The target was the GIY-YIG domain of UvrABC system protein C from Vibrio parahaemolyticus serotype O3:K6.

Target sequence: HQPGVYRMYNADAVVIYVGKAKDLQKRLSSYFRKKVDSEKTRALVSNIAKIDVTVTHTETEALILEHNYIKQYLPKYNV

Starting nanobody (VHH), numbered sequentially along the chain: QGQLVESGGGLVQPGGSLRLSCADAGDNTIYVRMAWYRQAPGKERELVARIDLGEDTDYADFVKGRFTISRDNAKSTLYLQMNSLKPEDTAMYYCARLLSRDSDDGYWGQGTRVTVSA

Predicted structure:
Amino acid sequence: HQPGVYRMYNADAVVIYVGKAKDLQKRLSSYFRKKVDSEKTRALVSNIAKIDVTVTHTETEALILEHNYIKQYLPKYNV
Amino acid sequence: QGQLVESGGGLVQPGGSLRLSCADAGDNTIYVRMAWYRQAPGKERELVARIDLGEDTDYADFVKGRFTISRDNAKSTLYLQMNSLKPEDTAMYYCARLLSRDSDDGYWGQGTRVTVSA
């Protein structure tokens, strides 16, 4: 259970969301809880096919990597 | 990408139990939807059960509460607990990664054989 960044892909292998977490497993499981109130989050979850995980040594590295991936992929579900 | 490897099959008497395992030797990739399929000789492959990352499950009607699908994401392992086995359950059992909820499109392992006979 390590810090890192995740890239969520749809069925067409397009990156649709990038996020970071202090505990990757805990954060990723939370997306699939039944009591998600946001329609935007429900739409995201319905389109995820796979998730690539990148473990980092520090939370600062995770923050930088997340920023770089968001700039790179311009994912549909990141604001 | 990583290969799905099934294990735990074998010969068992009617009423018996088996636990199938599927190791996903992935490269830090988490597949949202995984499933068990089966194929008896001369028949089409059919869904047994599927599970998503949130552990929401779906079972074929013939399961009738006898099988339980589960996953351990820390070990990248998918399981099928099979109880009250019947001769009709005899088949090759396949682990699969599914690309969508409504499609059989995905990646399968090589299978493990289950034989239920007296």

All structures and outcomes described here are computed predictions, and none has been checked by experiment.

## Design 1: T29V

The CDR1 edit T29V was predicted to be strongly deleterious, so the starting design remained the baseline. Binder T29 had rested against target K50 and formed a hydrogen bond with target D52, both on a strand. With valine, the binder could not be placed reliably on the target. Valine has nearly the same shape as threonine but carries a methyl in place of the hydroxyl, which suggests that the hydrogen bond was an important anchor.

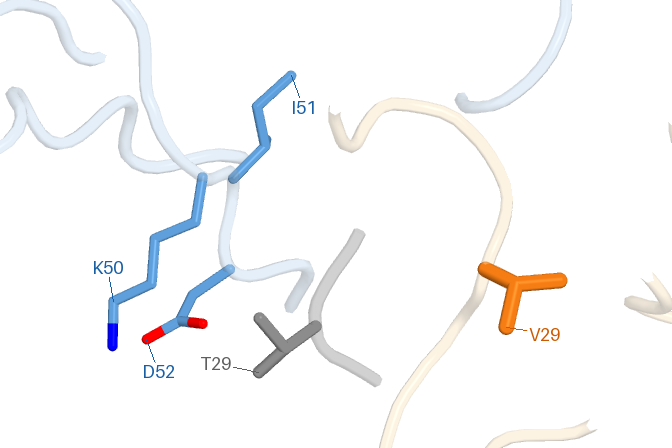
T29V laid onto the earlier design's pose near target K50, I51 and D52, with the old side chain in gray, the new one in orange and target residues in blue. The close-ups each come from a single predicted structure, whose polar contacts are dashed; some don't hold up in repeat predictions, and the text doesn't count them.

## Design 2: Y31H

Predicted affinity was essentially unchanged by Y31H in CDR1, and the edit was not kept. Histidine lay against target K50, as tyrosine had. Either ring can offer a flat face to the aliphatic part of a lysine, so the smaller one was apparently an adequate substitute.

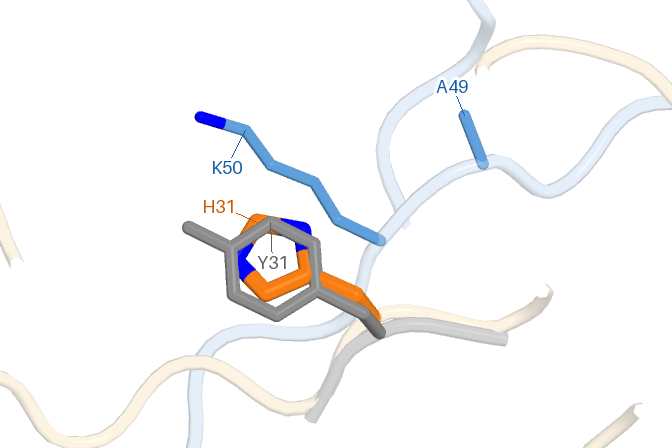
Y31H beside target A49 and K50.

## Design 3: N28L

With N28L in CDR1, the nanobody was expected to be a weaker binder, and the baseline stood. Binder N28 had been hydrogen-bonded to target V53, backbone to backbone, whereas the leucine variant had no dependable binding geometry. Leucine has the same backbone groups, so that bond alone did not explain the loss. Asparagine may have favored a loop shape that presented the backbone to the target strand.

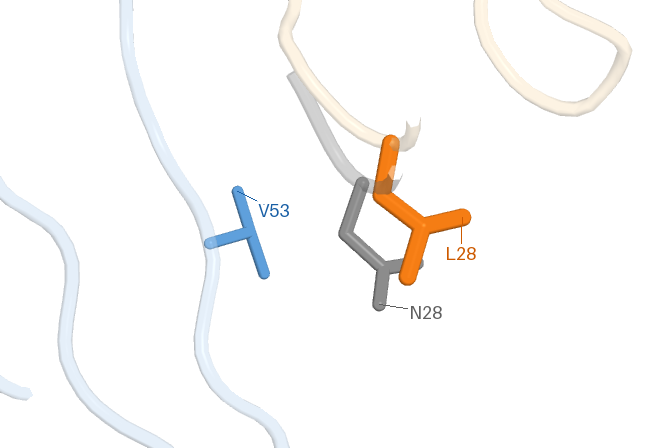
N28L next to target V53.

## Design 4: V32I

V32I, also in CDR1, gave a much lower predicted affinity and was dropped. Binder V32 had nestled among target F32, I48, A49 and I51, with a main-chain hydrogen bond to A49. The arrangement of the isoleucine complex was too uncertain to assign contacts. Isoleucine is hydrophobic and branched like valine and only a methylene larger, so this nonpolar site seemed to have little spare room.

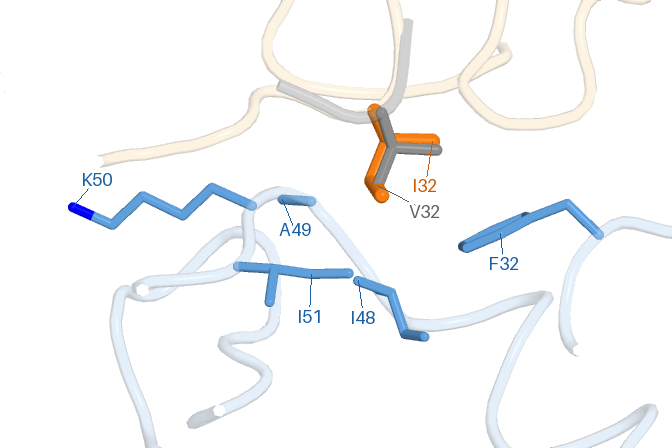
V32I with target F32, I48, A49, K50 and I51.

## Design 5: V32Y

The V32Y design was expected to be a far weaker binder than the baseline and was set aside. No trustworthy binding mode replaced the fit of valine against target F32, I48, A49 and I51. An aromatic ring might in principle pair with the target phenylalanine, but tyrosine was probably too bulky for the space.

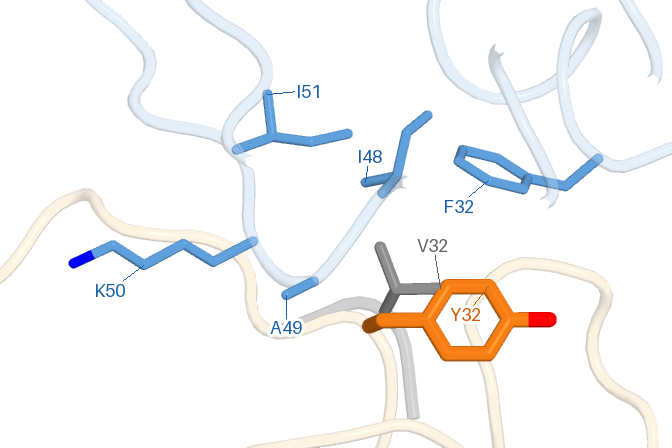
V32Y with target F32 and the stretch from I48 to I51.

## Design 6: V32K

Predicted affinity was far lower with V32K, so the baseline kept its valine. The modelled complex was again unreliable. Lysine would bring a long chain and a positive charge into the hydrophobic patch that valine had occupied. Its size fitted the crowding explanation, and burying the charge may have added a further cost.

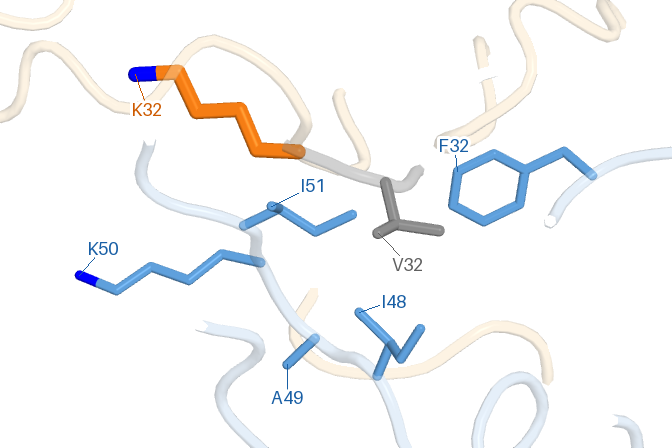
V32K near target F32, I48, A49, K50 and I51.

## Design 7: D56N

The CDR2 edit D56N was predicted to be beneficial and entered the baseline. Binder D56 had made no persistent contact with the target. N56 formed a hydrogen bond to the backbone of target F32 and leaned against target K34 in the adjoining loop.

Asparagine is about the size of aspartate, but its amide can donate a hydrogen bond to a backbone carbonyl, which a carboxylate cannot. That probably accounted for the gain. Although a lysine lay nearby on the target, the aspartate had formed no lasting salt bridge with it.

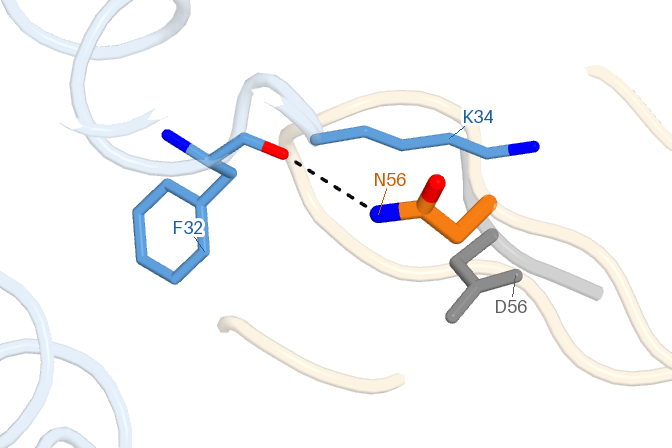
D56N beside target F32 and K34.

## Design 8: V32P

Adding V32P to the D56N baseline gave a much higher predicted affinity, and V32P/D56N was carried forward. Proline kept the contacts with target F32, I48 and A49 but no longer reached I51. The backbone hydrogen bond with A49 also disappeared, consistent with proline having no amide hydrogen. Elsewhere, binder R33 gained a hydrogen bond to the backbone of target V45, and binder L53 came against target S29.

Unlike isoleucine, tyrosine and lysine, proline supplied a nonpolar surface without adding bulk. Its ring also restricts the backbone and may have held CDR1 in a shape that seated the surrounding residues better, outweighing the lost bond.

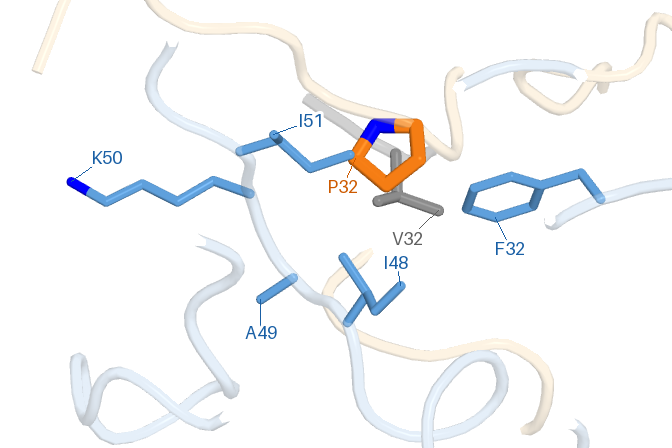
V32P among target F32, I48, A49, K50 and I51.

## Design 9: N28I

N28I was predicted to be highly deleterious and was not retained. In the current baseline, binder N28 both lay against target V53 and shared a backbone hydrogen bond with it. I28 only grazed target I51 and V53, and the bond was gone. Leucine had also fared poorly here on an earlier baseline, suggesting that larger aliphatic side chains disturbed the pairing of CDR1 with the target strand.

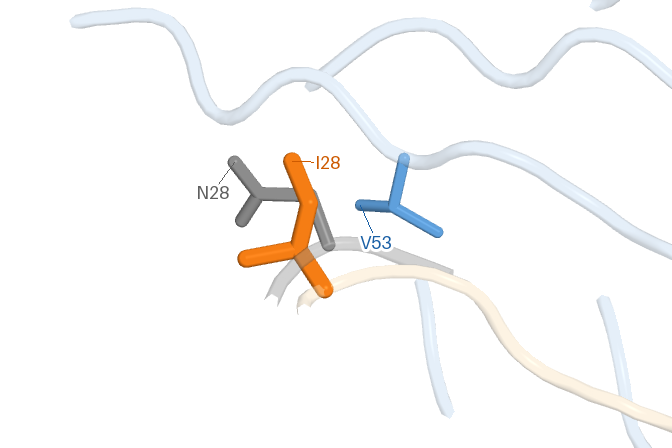
N28I next to target V53.

## Design 10: Y31V

The edit Y31V was predicted to be neutral, leaving the baseline as it was. The tyrosine's contact with target K50 gave way to a glancing touch between valine and target A49. Since the ring could be removed at no clear cost, its packing on the lysine probably contributed little net stability.

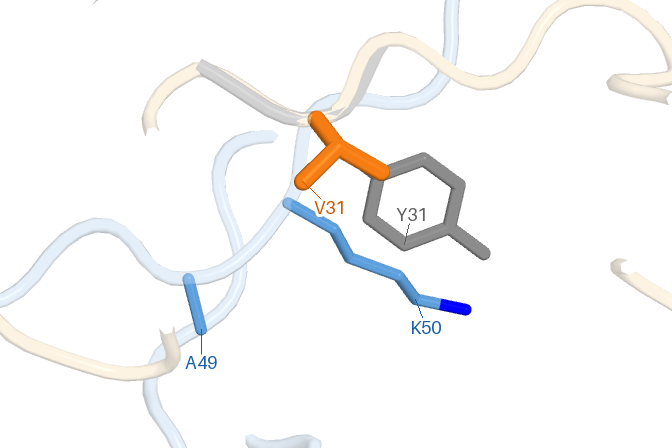
Y31V near target A49 and K50.

## Design 11: R33I

A weaker binder was expected from the CDR1 edit R33I, so arginine stayed. Binder R33 had formed hydrogen bonds to the backbone of target V45 and I48, where a helix runs into a loop. Isoleucine made no consistent contact, and a new one between binder P32 and target I51 did not make up the difference. Carbonyls near the end of a helix are often free to accept hydrogen bonds, and isoleucine lacks both the reach and the side-chain donors that presumably let arginine use them.

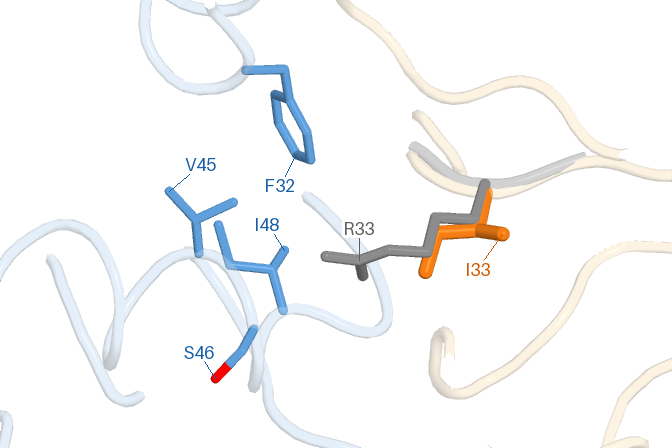
R33I with target F32, V45, S46 and I48.

## Design 12: D52I

Predicted affinity was lower after D52I in the binder's CDR2, and the edit was discarded. Binder D52 had sat against target F32, and isoleucine did the same. A hydrophobic side chain might seem the better partner for phenylalanine, and the contacts offered no explanation for the decline.

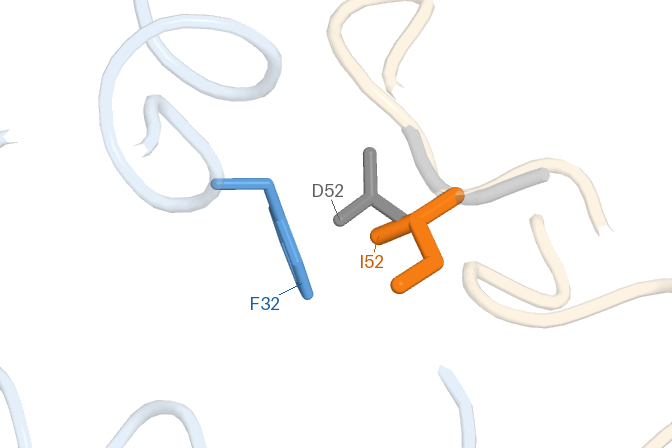
Binder edit D52I beside target F32.

## Design 13: D52V

D52V at the same binder position was predicted to be deleterious, and the baseline was unchanged. Valine also preserved the contact with target F32, so a smaller side chain did not solve the problem. Both replacements were nonpolar and branched close to the backbone. Aspartate may have supported the shape or solvation of CDR2 in a way neither could, though the contacts did not show this.

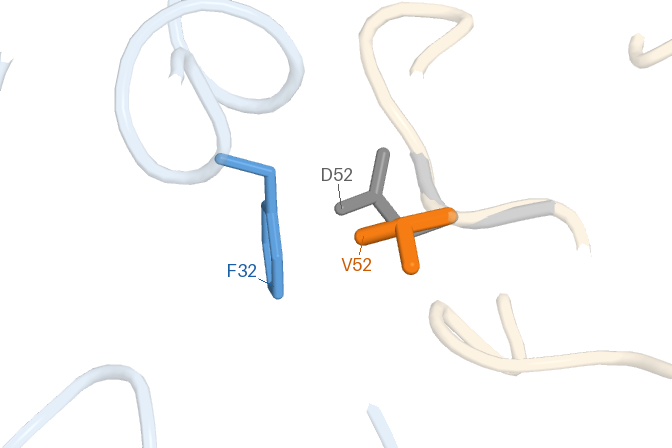
Binder edit D52V beside target F32.

## Design 14: Y31W

With Y31W, the design was expected to be a stronger binder, and Y31W/V32P/D56N became the baseline. Tryptophan lay against target K50 as tyrosine had, while binder L99 in CDR3 gained a contact with target A49. Histidine and valine had merely matched tyrosine, so aromatic character alone did not account for the gain. The broader indole ring may have covered the lysine more fully or helped CDR3 settle against the target.

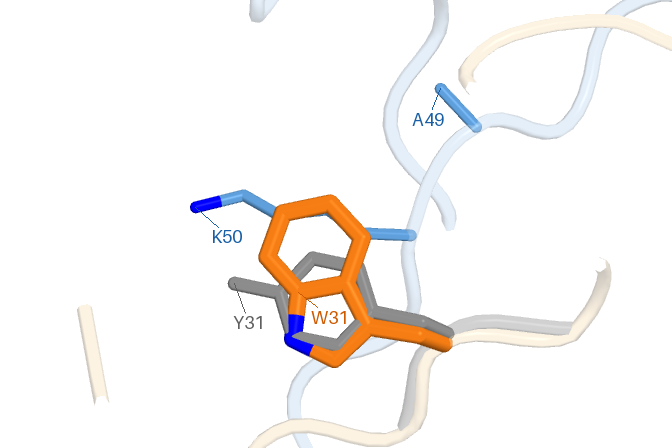
Y31W alongside target A49 and K50.

## Design 15: L53M

The CDR2 edit L53M lowered predicted affinity and was not carried forward. Methionine touched the same helical target residues as leucine: L28, S29 and F32. The difference appeared elsewhere, as binder P32 and L99 both lost contact with target A49. The longer, more flexible methionine may have shifted the way the nanobody sat on the helix, loosening the neighboring part of the interface.

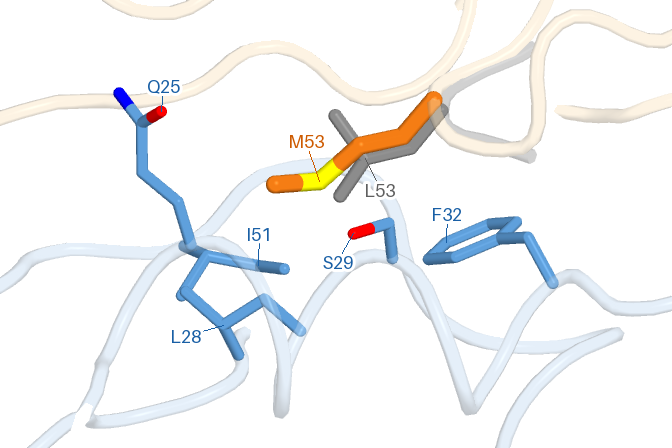
L53M with target Q25, L28, S29, F32 and I51.

## Design 16: W31E

W31E was expected to make a much weaker binder, and the baseline kept tryptophan. Glutamate lost the packing against target K50 and only brushed A49, while binder L99 also came away from target A49. Contacts gained between binder I30 and target V53, and between binder P32 and target I48, did not compensate.

No salt bridge to target K50 appeared despite the opposite charges. Given that tyrosine, histidine and valine had been comparable and tryptophan better, the site probably rewarded broad nonpolar coverage and penalized a partly buried carboxylate.

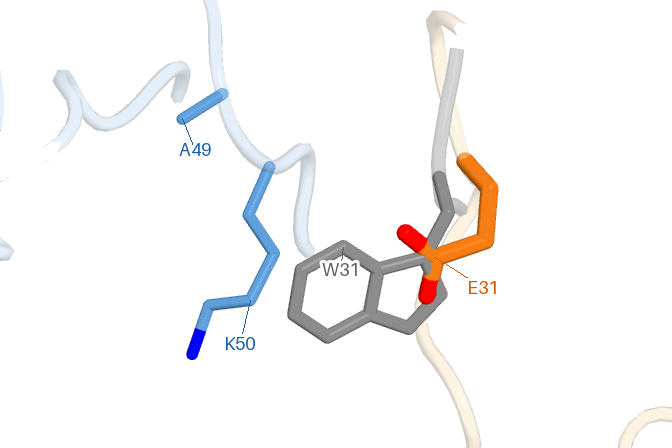
W31E near target A49 and K50.

## The final design

The best design overall was Y31W/V32P/D56N, with a confidently modelled interface and a predicted affinity far higher than that of the starting nanobody.

Final sequence: QGQLVESGGGLVQPGGSLRLSCADAGDNTIWPRMAWYRQAPGKERELVARIDLGENTDYADFVKGRFTISRDNAKSTLYLQMNSLKPEDTAMYYCARLLSRDSDDGYWGQGTRVTVSA

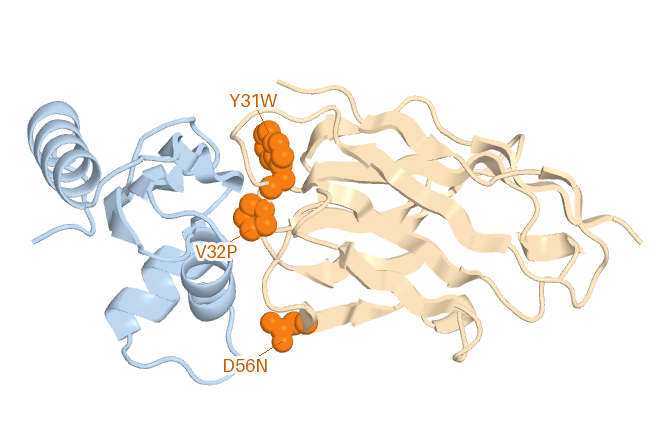
The whole final complex, with the target in pale blue, the binder in pale orange and the side chains changed by Y31W/V32P/D56N as orange spheres.

## What this target wants from a binder

The predictions favored a CDR1 that ran along the target strand, with backbone hydrogen bonds from binder N28 to target V53 and from binder I30 to target I51. Asparagine was preferred at binder position 28, and threonine at 29, where it could bond to target D52. Aliphatic replacements were unfavorable at both.

Binder position 31 tolerated several uncharged side chains and did best with tryptophan against target K50, while glutamate was the residue to avoid. Binder position 32 was much more selective. It called for a compact nonpolar residue against target F32 and A49, preferably proline, and every larger side chain tried was heavily penalized. At binder position 33, the predictions favored arginine, a long hydrogen-bond donor able to reach the backbone of target V45 and I48.

In CDR2, the preferred residues gathered around target F32: aspartate over isoleucine or valine at 52, leucine over methionine at 53, and asparagine over aspartate at 56. CDR3 added contacts from binder L99 to target A49 and from binder R101 to target S46, although neither position was varied. Overall, the predictions favored close steric fit and hydrogen bonds to the target backbone. They disfavored replacing the polar residues at binder positions 28, 29, 33 and 52 with hydrophobic ones, and gave no reward for acidic side chains near target K34 or K50.